The target is the putative N-acetyltransferase YjaB from Alphaproteobacteria.

Target sequence: MTSKIRIVRAEPGHLREIVAIINVGATSVRQGREFAEWQDYQPAFEALVTAPEADIYVALNDADEVVGTYQIHFLKGIAFKGRPRATIESVHVRPDQRGNGIGRQMMDHAEILARSANACMLQLTSNKEREGSHHFYLRLGYDQSHFGYKKMLV

Starting minibinder sequence: MRLPDGAKVHVEPDPDDPGLRSVYAYFFRDGEFTAYTGRLPVSDPLRESARAFVARARALDEAR

Here is the predicted structure of the unmutated complex.
Amino acid sequence: MTSKIRIVRAEPGHLREIVAIINVGATSVRQGREFAEWQDYQPAFEALVTAPEADIYVALNDADEVVGTYQIHFLKGIAFKGRPRATIESVHVRPDQRGNGIGRQMMDHAEILARSANACMLQLTSNKEREGSHHFYLRLGYDQSHFGYKKMLV
Amino acid sequence: MRLPDGAKVHVEPDPDDPGLRSVYAYFFRDGEFTAYTGRLPVSDPLRESARAFVARARALDEAR
Repeated sequence: MTSKIRIVRAEPGHLREIVAIINVGATSVRQGREFAEWQDYQPAFEALVTAPEADIYVALNDADEVVGTYQIHFLKGIAFKGRPRATIESVHVRPDQRGNGIGRQMMDHAEILARSANACMLQLTSNKEREGSHHFYLRLGYDQSHFGYKKMLV
Repeated sequence: MRLPDGAKVHVEPDPDDPGLRSVYAYFFRDGEFTAYTGRLPVSDPLRESARAFVARARALDEAR
């Protein structure tokens, strides 16, 4: 029983599928503030893919369909002798593909990238309403060592 | 950021079926990450069954 995916940097042709996956996963806080056509995301996508400190990735099945996506940012700082902190954002798996290891594979890809960039840590926040995510990240070796605080400005 | 060339194997208990192990074989080449995933019975010898899976995944990856 073998499956195959590829994880690649997102290209413009992936954007429609990326937006679709992210919008299915939108929280109640974000849905009232982010209701747009996929084309409205083109300037943000261009800014993200050209930024030297950030990337957006897609997981593709054998039919080249987007089955998952995530973003990664490398933050500069003084702590840890100036080693960057890798921050993972917007991890989403297409709902009909959940339970097939795609999330694990994307997180493993992110860790390889972060280690290659000499990052001192991987960090992320997870919506507390997603109970399954807690066990997922603990199994990957993440510590829930800090509180996250958000103040919406929009 | 550039993904380095290489390969990696990870084995873990299957999250949905305690009778199975999930096995992941990753190949990184020219910035592309390809992942092959399999499920192996826990009753099979771990090292032998994992090595056989990885060998098959490597052959598939090299053929593409």

Every structure and binding effect described here is a computed prediction, and none has been measured.

Could you say whether threonine in place of the binder's Tyr26 is a favourable change? The tyrosine, on the second strand, lies against Gln105 and Asp108 of a target helix and hydrogen-bonds to Asp108.

No, it is predicted to be unfavourable, so the starting sequence remains the working design. Thr26 makes no lasting contact with the target. It has a hydroxyl too, but is probably too short to deliver it.

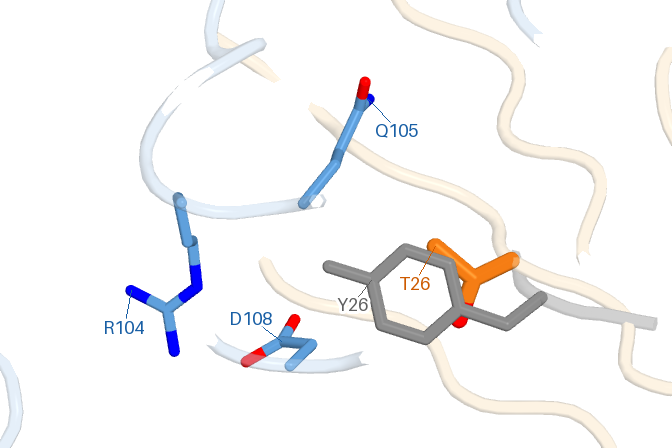
Threonine in place of Tyr26 near the target's Arg104, Gln105 and Asp108, with the old side chain gray, the new one orange and target residues blue. Throughout, dashed lines are the polar contacts of just the one model drawn; some don't hold up in repeat predictions, and the text doesn't count them.

Is lysine in place of Pro13 worth it? This proline, on the binder's first strand, only grazes the target's Arg139.

Not for binding, as no real change is expected, and proline stays. Lysine is similarly distant from Arg139, which may be why its charge matters little.

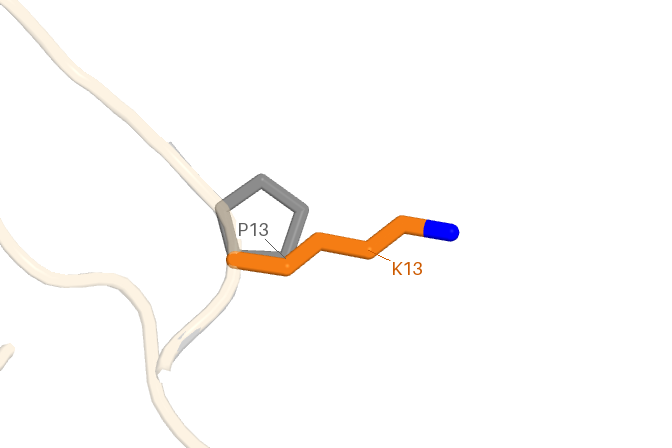
Lysine in place of Pro13, with no target residue close enough to draw.

What's the verdict on leucine in place of Phe33? Here the binder's third strand forms backbone hydrogen bonding with the target's Ile7, while the ring rests on Ile7 and His109.

Unfavourable: weaker binding is predicted. Leucine keeps the same partners, although the binder's Pro4 slips off the target's Ser116. A branched side chain probably fills this space less well than a flat ring.

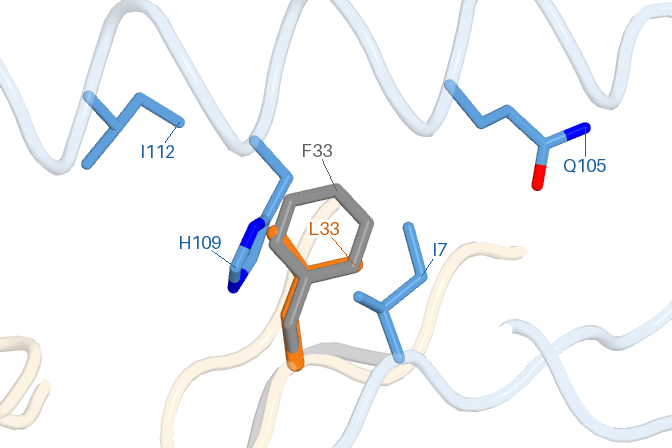
Leucine in place of Phe33, beside the target's Ile7, His109 and Ile112.

Does tyrosine in place of Phe33, the binder's ring against the target's Ile7 and His109, impair binding?

Yes, severely, by prediction. The variant has no reliable bound arrangement, so its contacts cannot be read. The only addition is a hydroxyl, which suggests a site short of room or of polar partners.

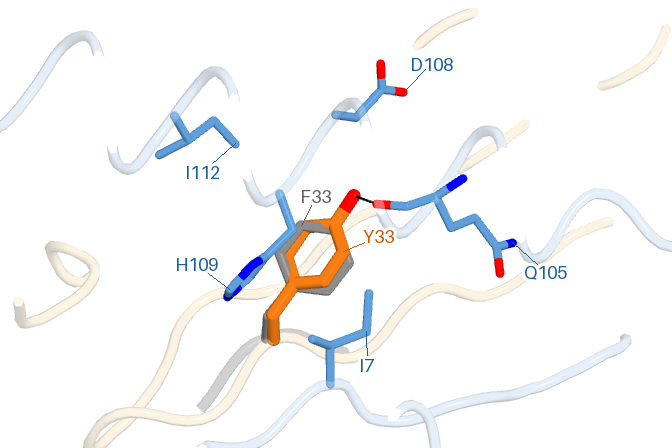
Tyrosine in place of Phe33, beside the target's Ile7, Asp108, His109 and Ile112.

Does asparagine in place of the binder's Tyr26 reduce binding? The tyrosine provides both packing on the target helix and a hydrogen bond to its Asp108.

Yes, a reduction is predicted. Asn26 still hydrogen-bonds to Asp108 but no longer packs against it or Gln105, and the binder's Glu12 loses its salt bridge to the target's Arg139. The hydrogen bond apparently cannot stand in for the ring.

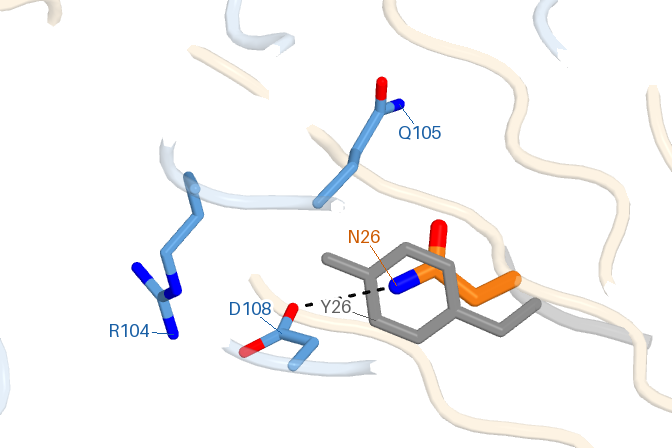
Asparagine in place of Tyr26, near the target's Arg104, Gln105 and Asp108.

With tryptophan in place of the binder's Phe33, which sits on the target's Ile7 and His109, is binding more or less avid?

Far less avid, the prediction says, and no trustworthy complex emerges. The double ring may be too bulky to fit between the target's strand and helix.

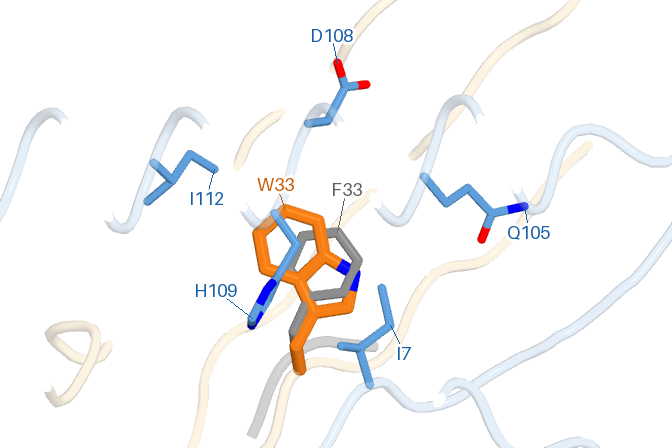
Tryptophan in place of Phe33, beside the target's Ile7, Asp108, His109 and Ile112.

Would leucine in place of Lys8 be favourable? The lysine, on the binder's first strand, just brushes the target's Ile112.

No, the computed effect is unfavourable. Leucine gets no better hold on Ile112, and the salt bridge from the binder's Glu12 to the target's Arg139 disappears. Nothing at position 8 itself clearly explains the decline.

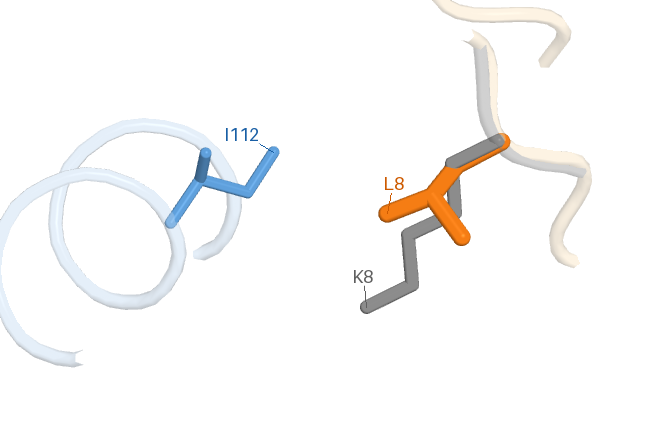
Leucine in place of Lys8, near the target's Ile112.

How about glutamine in place of Arg64, at the binder's tail? The arginine's positive charge sits close to that of the target's Lys4.

No real change in binding is expected, so arginine stays. Glutamine hydrogen-bonds to Lys4, while the binder's Glu12 parts from the target's Arg139. The changes may cancel, or a loose chain end may simply contribute little.

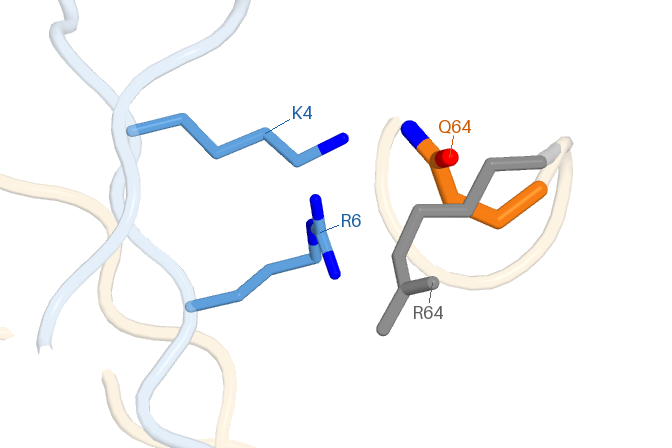
Glutamine in place of Arg64, near the target's Lys4 and Arg6.

What's the verdict on tryptophan in place of the binder's Lys8, which hardly reaches the target's Ile112?

Unfavourable, with weaker binding predicted. Tryptophan does pack on Ile112, but the binder's Leu3 leaves the target's His109, Ile112 and Leu113 and shifts to Arg9. The new contact seems to come at the cost of a well-seated loop. Like leucine, this hydrophobic replacement falls short of lysine.

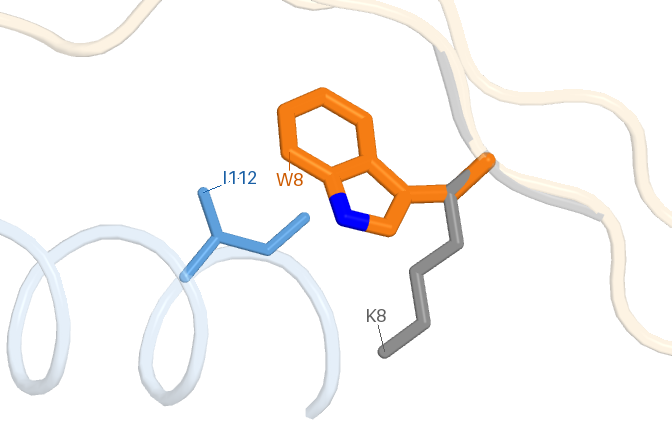
Tryptophan in place of Lys8, near the target's Ile112.

Does phenylalanine in place of Glu32 impair binding? This glutamate, on the binder's third strand, forms a salt bridge with the target's Arg6.

Yes, impairment is predicted. The ring only skims the target's Val8, and the binder's Thr37 loses its hydrogen bond to the target's Gln105. The likely problem is giving up a charge pair for almost no packing.

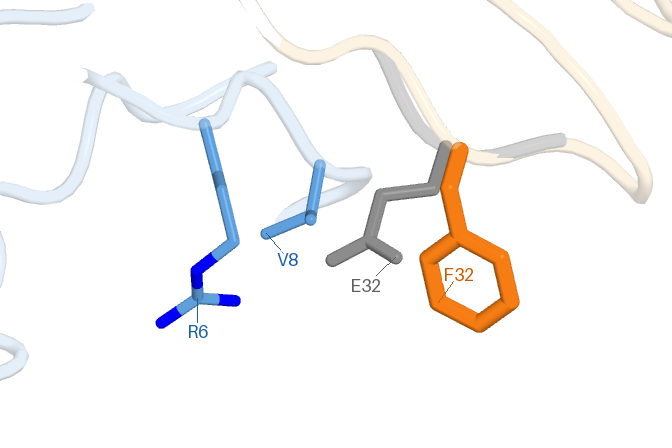
Phenylalanine in place of Glu32, near the target's Arg6 and Val8.

Does asparagine in place of the binder's Phe33, the partner of the target's Ile7 and His109, reduce binding?

Yes, the predicted drop is large, and the binder finds no dependable placement. A small polar amide presumably cannot supply the nonpolar surface that the ring offers.

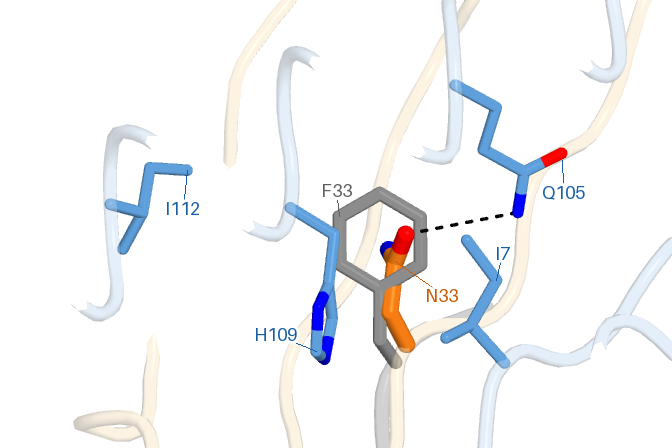
Asparagine in place of Phe33, beside the target's Ile7, His109 and Ile112.

After valine is put in place of His10, is the target bound more or less avidly? The histidine, on the binder's first strand, leans on the target's Arg104 and hydrogen-bonds to it.

More avidly, according to the prediction, and this variant becomes the working design. Val10 makes only glancing contact with Arg104 and Asp108. The binder's Tyr24 now reaches the target's Gly101 and its Arg39 hydrogen-bonds to the backbone of the target's Gly99, though the Glu12 bridge to Arg139 lapses. Valine favours strands, so it may steady the binder's sheet or let it settle closer.

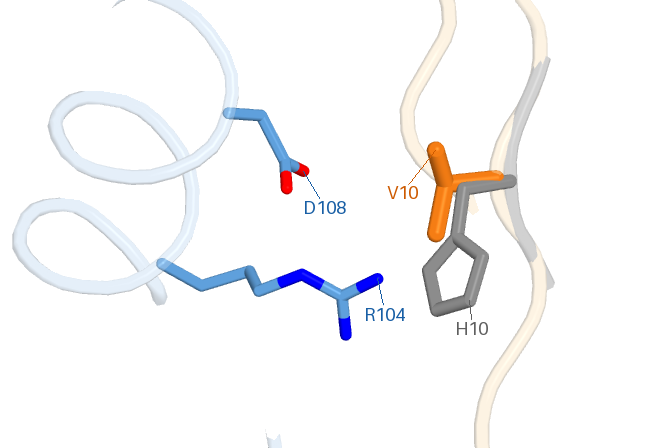
Valine in place of His10, near the target's Arg104 and Asp108.

Could you say whether serine in place of Thr37 is favourable? In the working design, this third-strand threonine pairs through its backbone with the target's Thr2 and Ser3 and hydrogen-bonds to Gln105.

Yes, it is predicted to be favourable, and it joins Val10 in the working design. Serine keeps the pairing with Ser3 but not the other bonds, while the binder's Met1 gains contact with the target's Ala54. Losing a methyl group might ease crowding, but the contacts do not account for the gain.

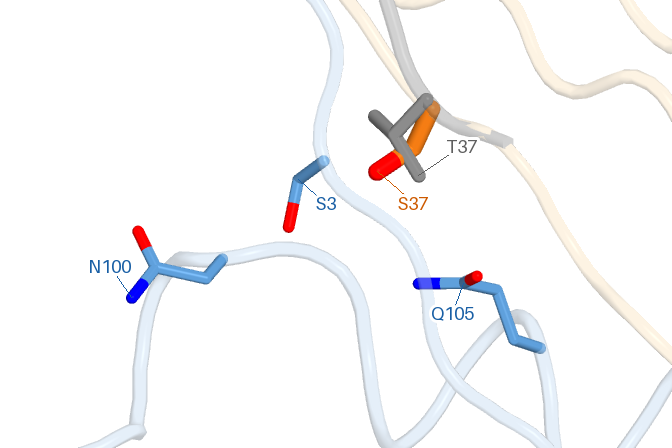
Serine in place of Thr37, near the target's Ser3, Asn100 and Gln105.

Is it worth putting alanine in place of the binder's Tyr26, which covers the target's Gln105 and bonds to Asp108?

Probably not; binding is predicted to fall sharply, with no credible docked structure. Alanine offers neither ring nor polar group, and together with threonine and asparagine it suggests that this position needs tyrosine's reach and breadth.

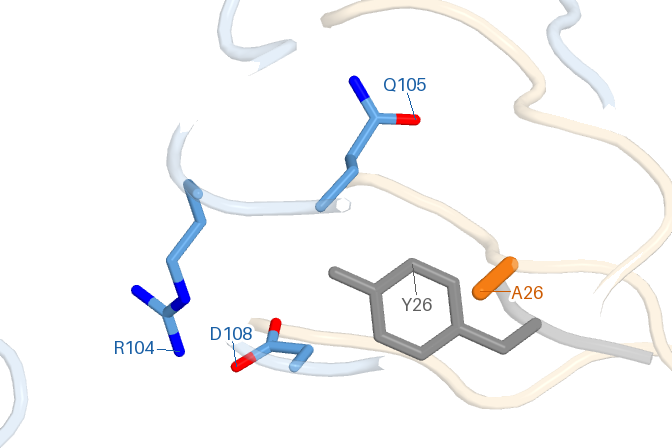
Alanine in place of Tyr26, laid onto the earlier design's pose near the target's Arg104, Gln105 and Asp108.

What's the verdict on aspartate in place of Glu62, a residue of the binder's helix with no sustained target contact?

Indifferent: no real change is predicted, and glutamate stays. Aspartate also stays clear of the target and carries the same charge, so the interface probably feels little difference.

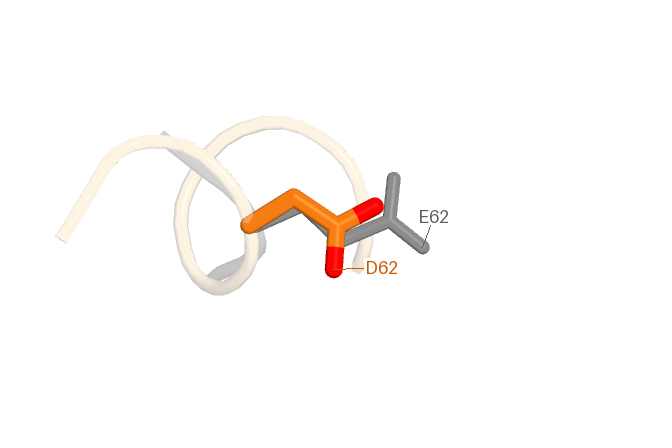
Aspartate in place of Glu62, with no target residue close enough to draw.

Does lysine in place of Tyr24 impair binding? The tyrosine, on the binder's second strand, lies across the target's Arg104 and Gln105.

Yes, predicted binding is badly impaired. Lysine touches the same residues, but the binder's Arg39 lets go of the target's Gly99 and its Pro4 leaves the target's Ile112. A flexible, positive side chain beside Arg104 is probably a poor exchange for a broad, neutral ring.

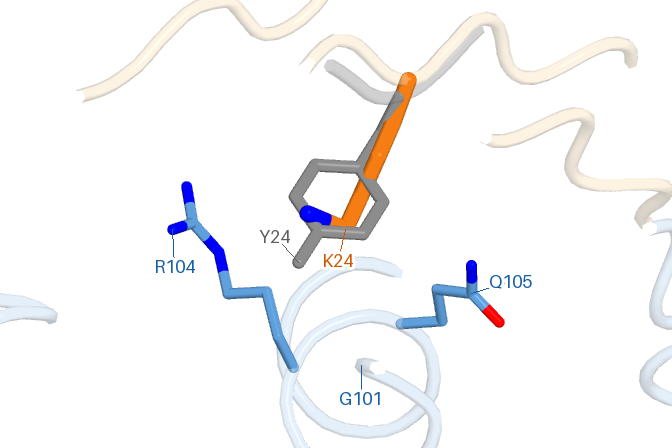
Lysine in place of Tyr24, near the target's Gly101, Arg104 and Gln105.

Does proline in place of Glu12 reduce binding? In the working design, this first-strand glutamate makes salt bridges with the target's Arg104 and Arg139, the latter having returned.

No, binding is predicted to hold about level, and glutamate is retained. Proline gives up the bridges and packs on Arg104, while the binder's Met1 and Lys8 pick up the target's Leu113 and Ile112, respectively. Either the new packing compensates or these charge pairs add little.

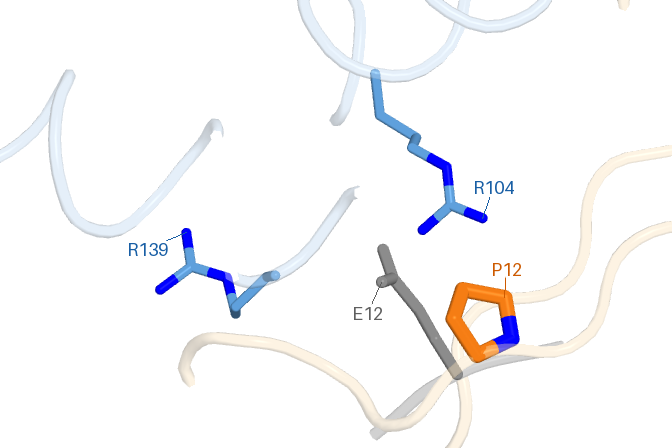
Proline in place of Glu12, near the target's Arg104 and Arg139.

With Val10 and Ser37 now present, does tryptophan in place of the binder's Phe33 make binding more or less avid? The phenylalanine still rests on the target's Ile7 and His109.

Much less avid, as computed. This time a bound structure is available, in which tryptophan keeps those partners and adds the target's Asp108 and Ile112. However, the binder's Met1, Leu3 and Pro4 lose the target's Ala54, His109 and Ile112, respectively. The oversized ring appears to push the binder's opening loop aside.

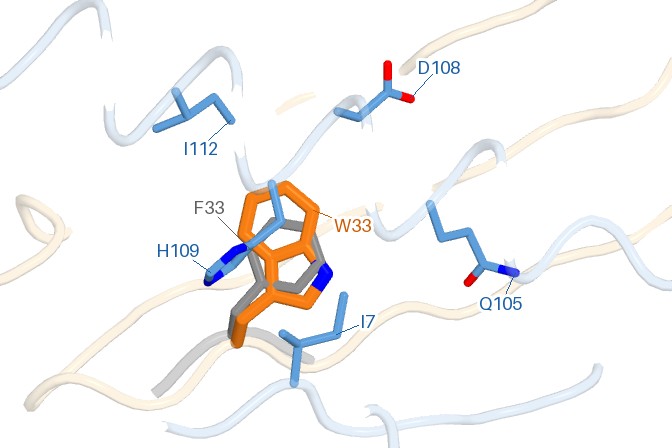
Tryptophan in place of Phe33, beside the target's Ile7, Asp108, His109 and Ile112.

Would tyrosine in place of the binder's Pro13, at the very edge of contact with the target's Arg139, be a favourable change?

No, it is predicted to be strongly unfavourable, and no convincing complex forms. The contacts give no explanation. Since lysine is tolerated here, the bulky ring is a likelier cause than the loss of proline.

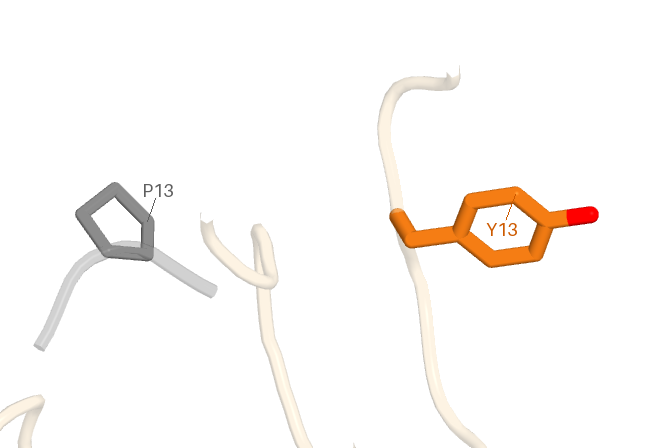
Tyrosine in place of Pro13, laid onto the earlier design's pose, with no target residue close enough to draw.

Which design comes out best overall? It is the one carrying just two substitutions, valine in place of His10 and serine in place of Thr37. Its interface is confidently modelled, and its predicted binding is far better than that of the starting design.

Final sequence: MRLPDGAKVVVEPDPDDPGLRSVYAYFFRDGEFTAYSGRLPVSDPLRESARAFVARARALDEAR

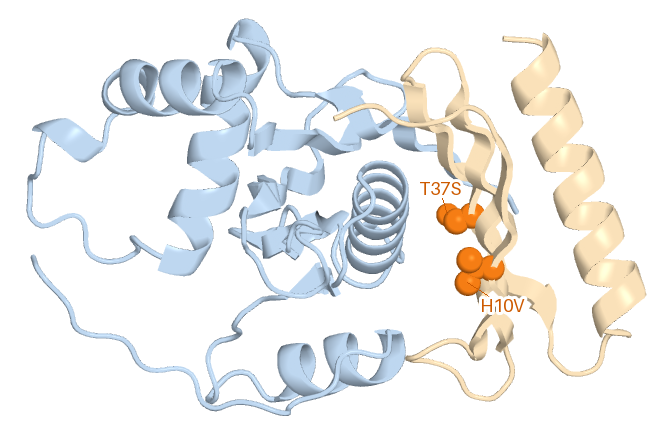
The final complex, with the target pale blue, the binder pale orange and the side chains that differ from the start as orange spheres.

So what does this target want from a binder? The predictions favour a strand that pairs along the target's Ser3, Ile5 and Ile7 through binder positions 37, 35 and 33, with aromatic side chains covering the neighbouring helix. Position 33 does best with phenylalanine, as smaller, larger and more polar replacements all fare worse. Position 26 favours tyrosine, for packing plus a hydrogen bond to the target's Asp108, and position 24 favours tyrosine over a positive charge beside the target's Arg104.

Around that core, the predictions favour an acid at binder position 32 facing the target's Arg6, valine at 10 and serine at 37. The binder's Leu3 and Pro4 seem best left seated around the target's Ile112. Positions 12, 62 and 64 tolerate the substitutions tried, without predicted gain. Avoid shrinking the key rings, putting hydrophobic residues at position 8, or placing tyrosine at 13. Extra contacts are no guarantee of better predicted binding, especially when they displace existing ones.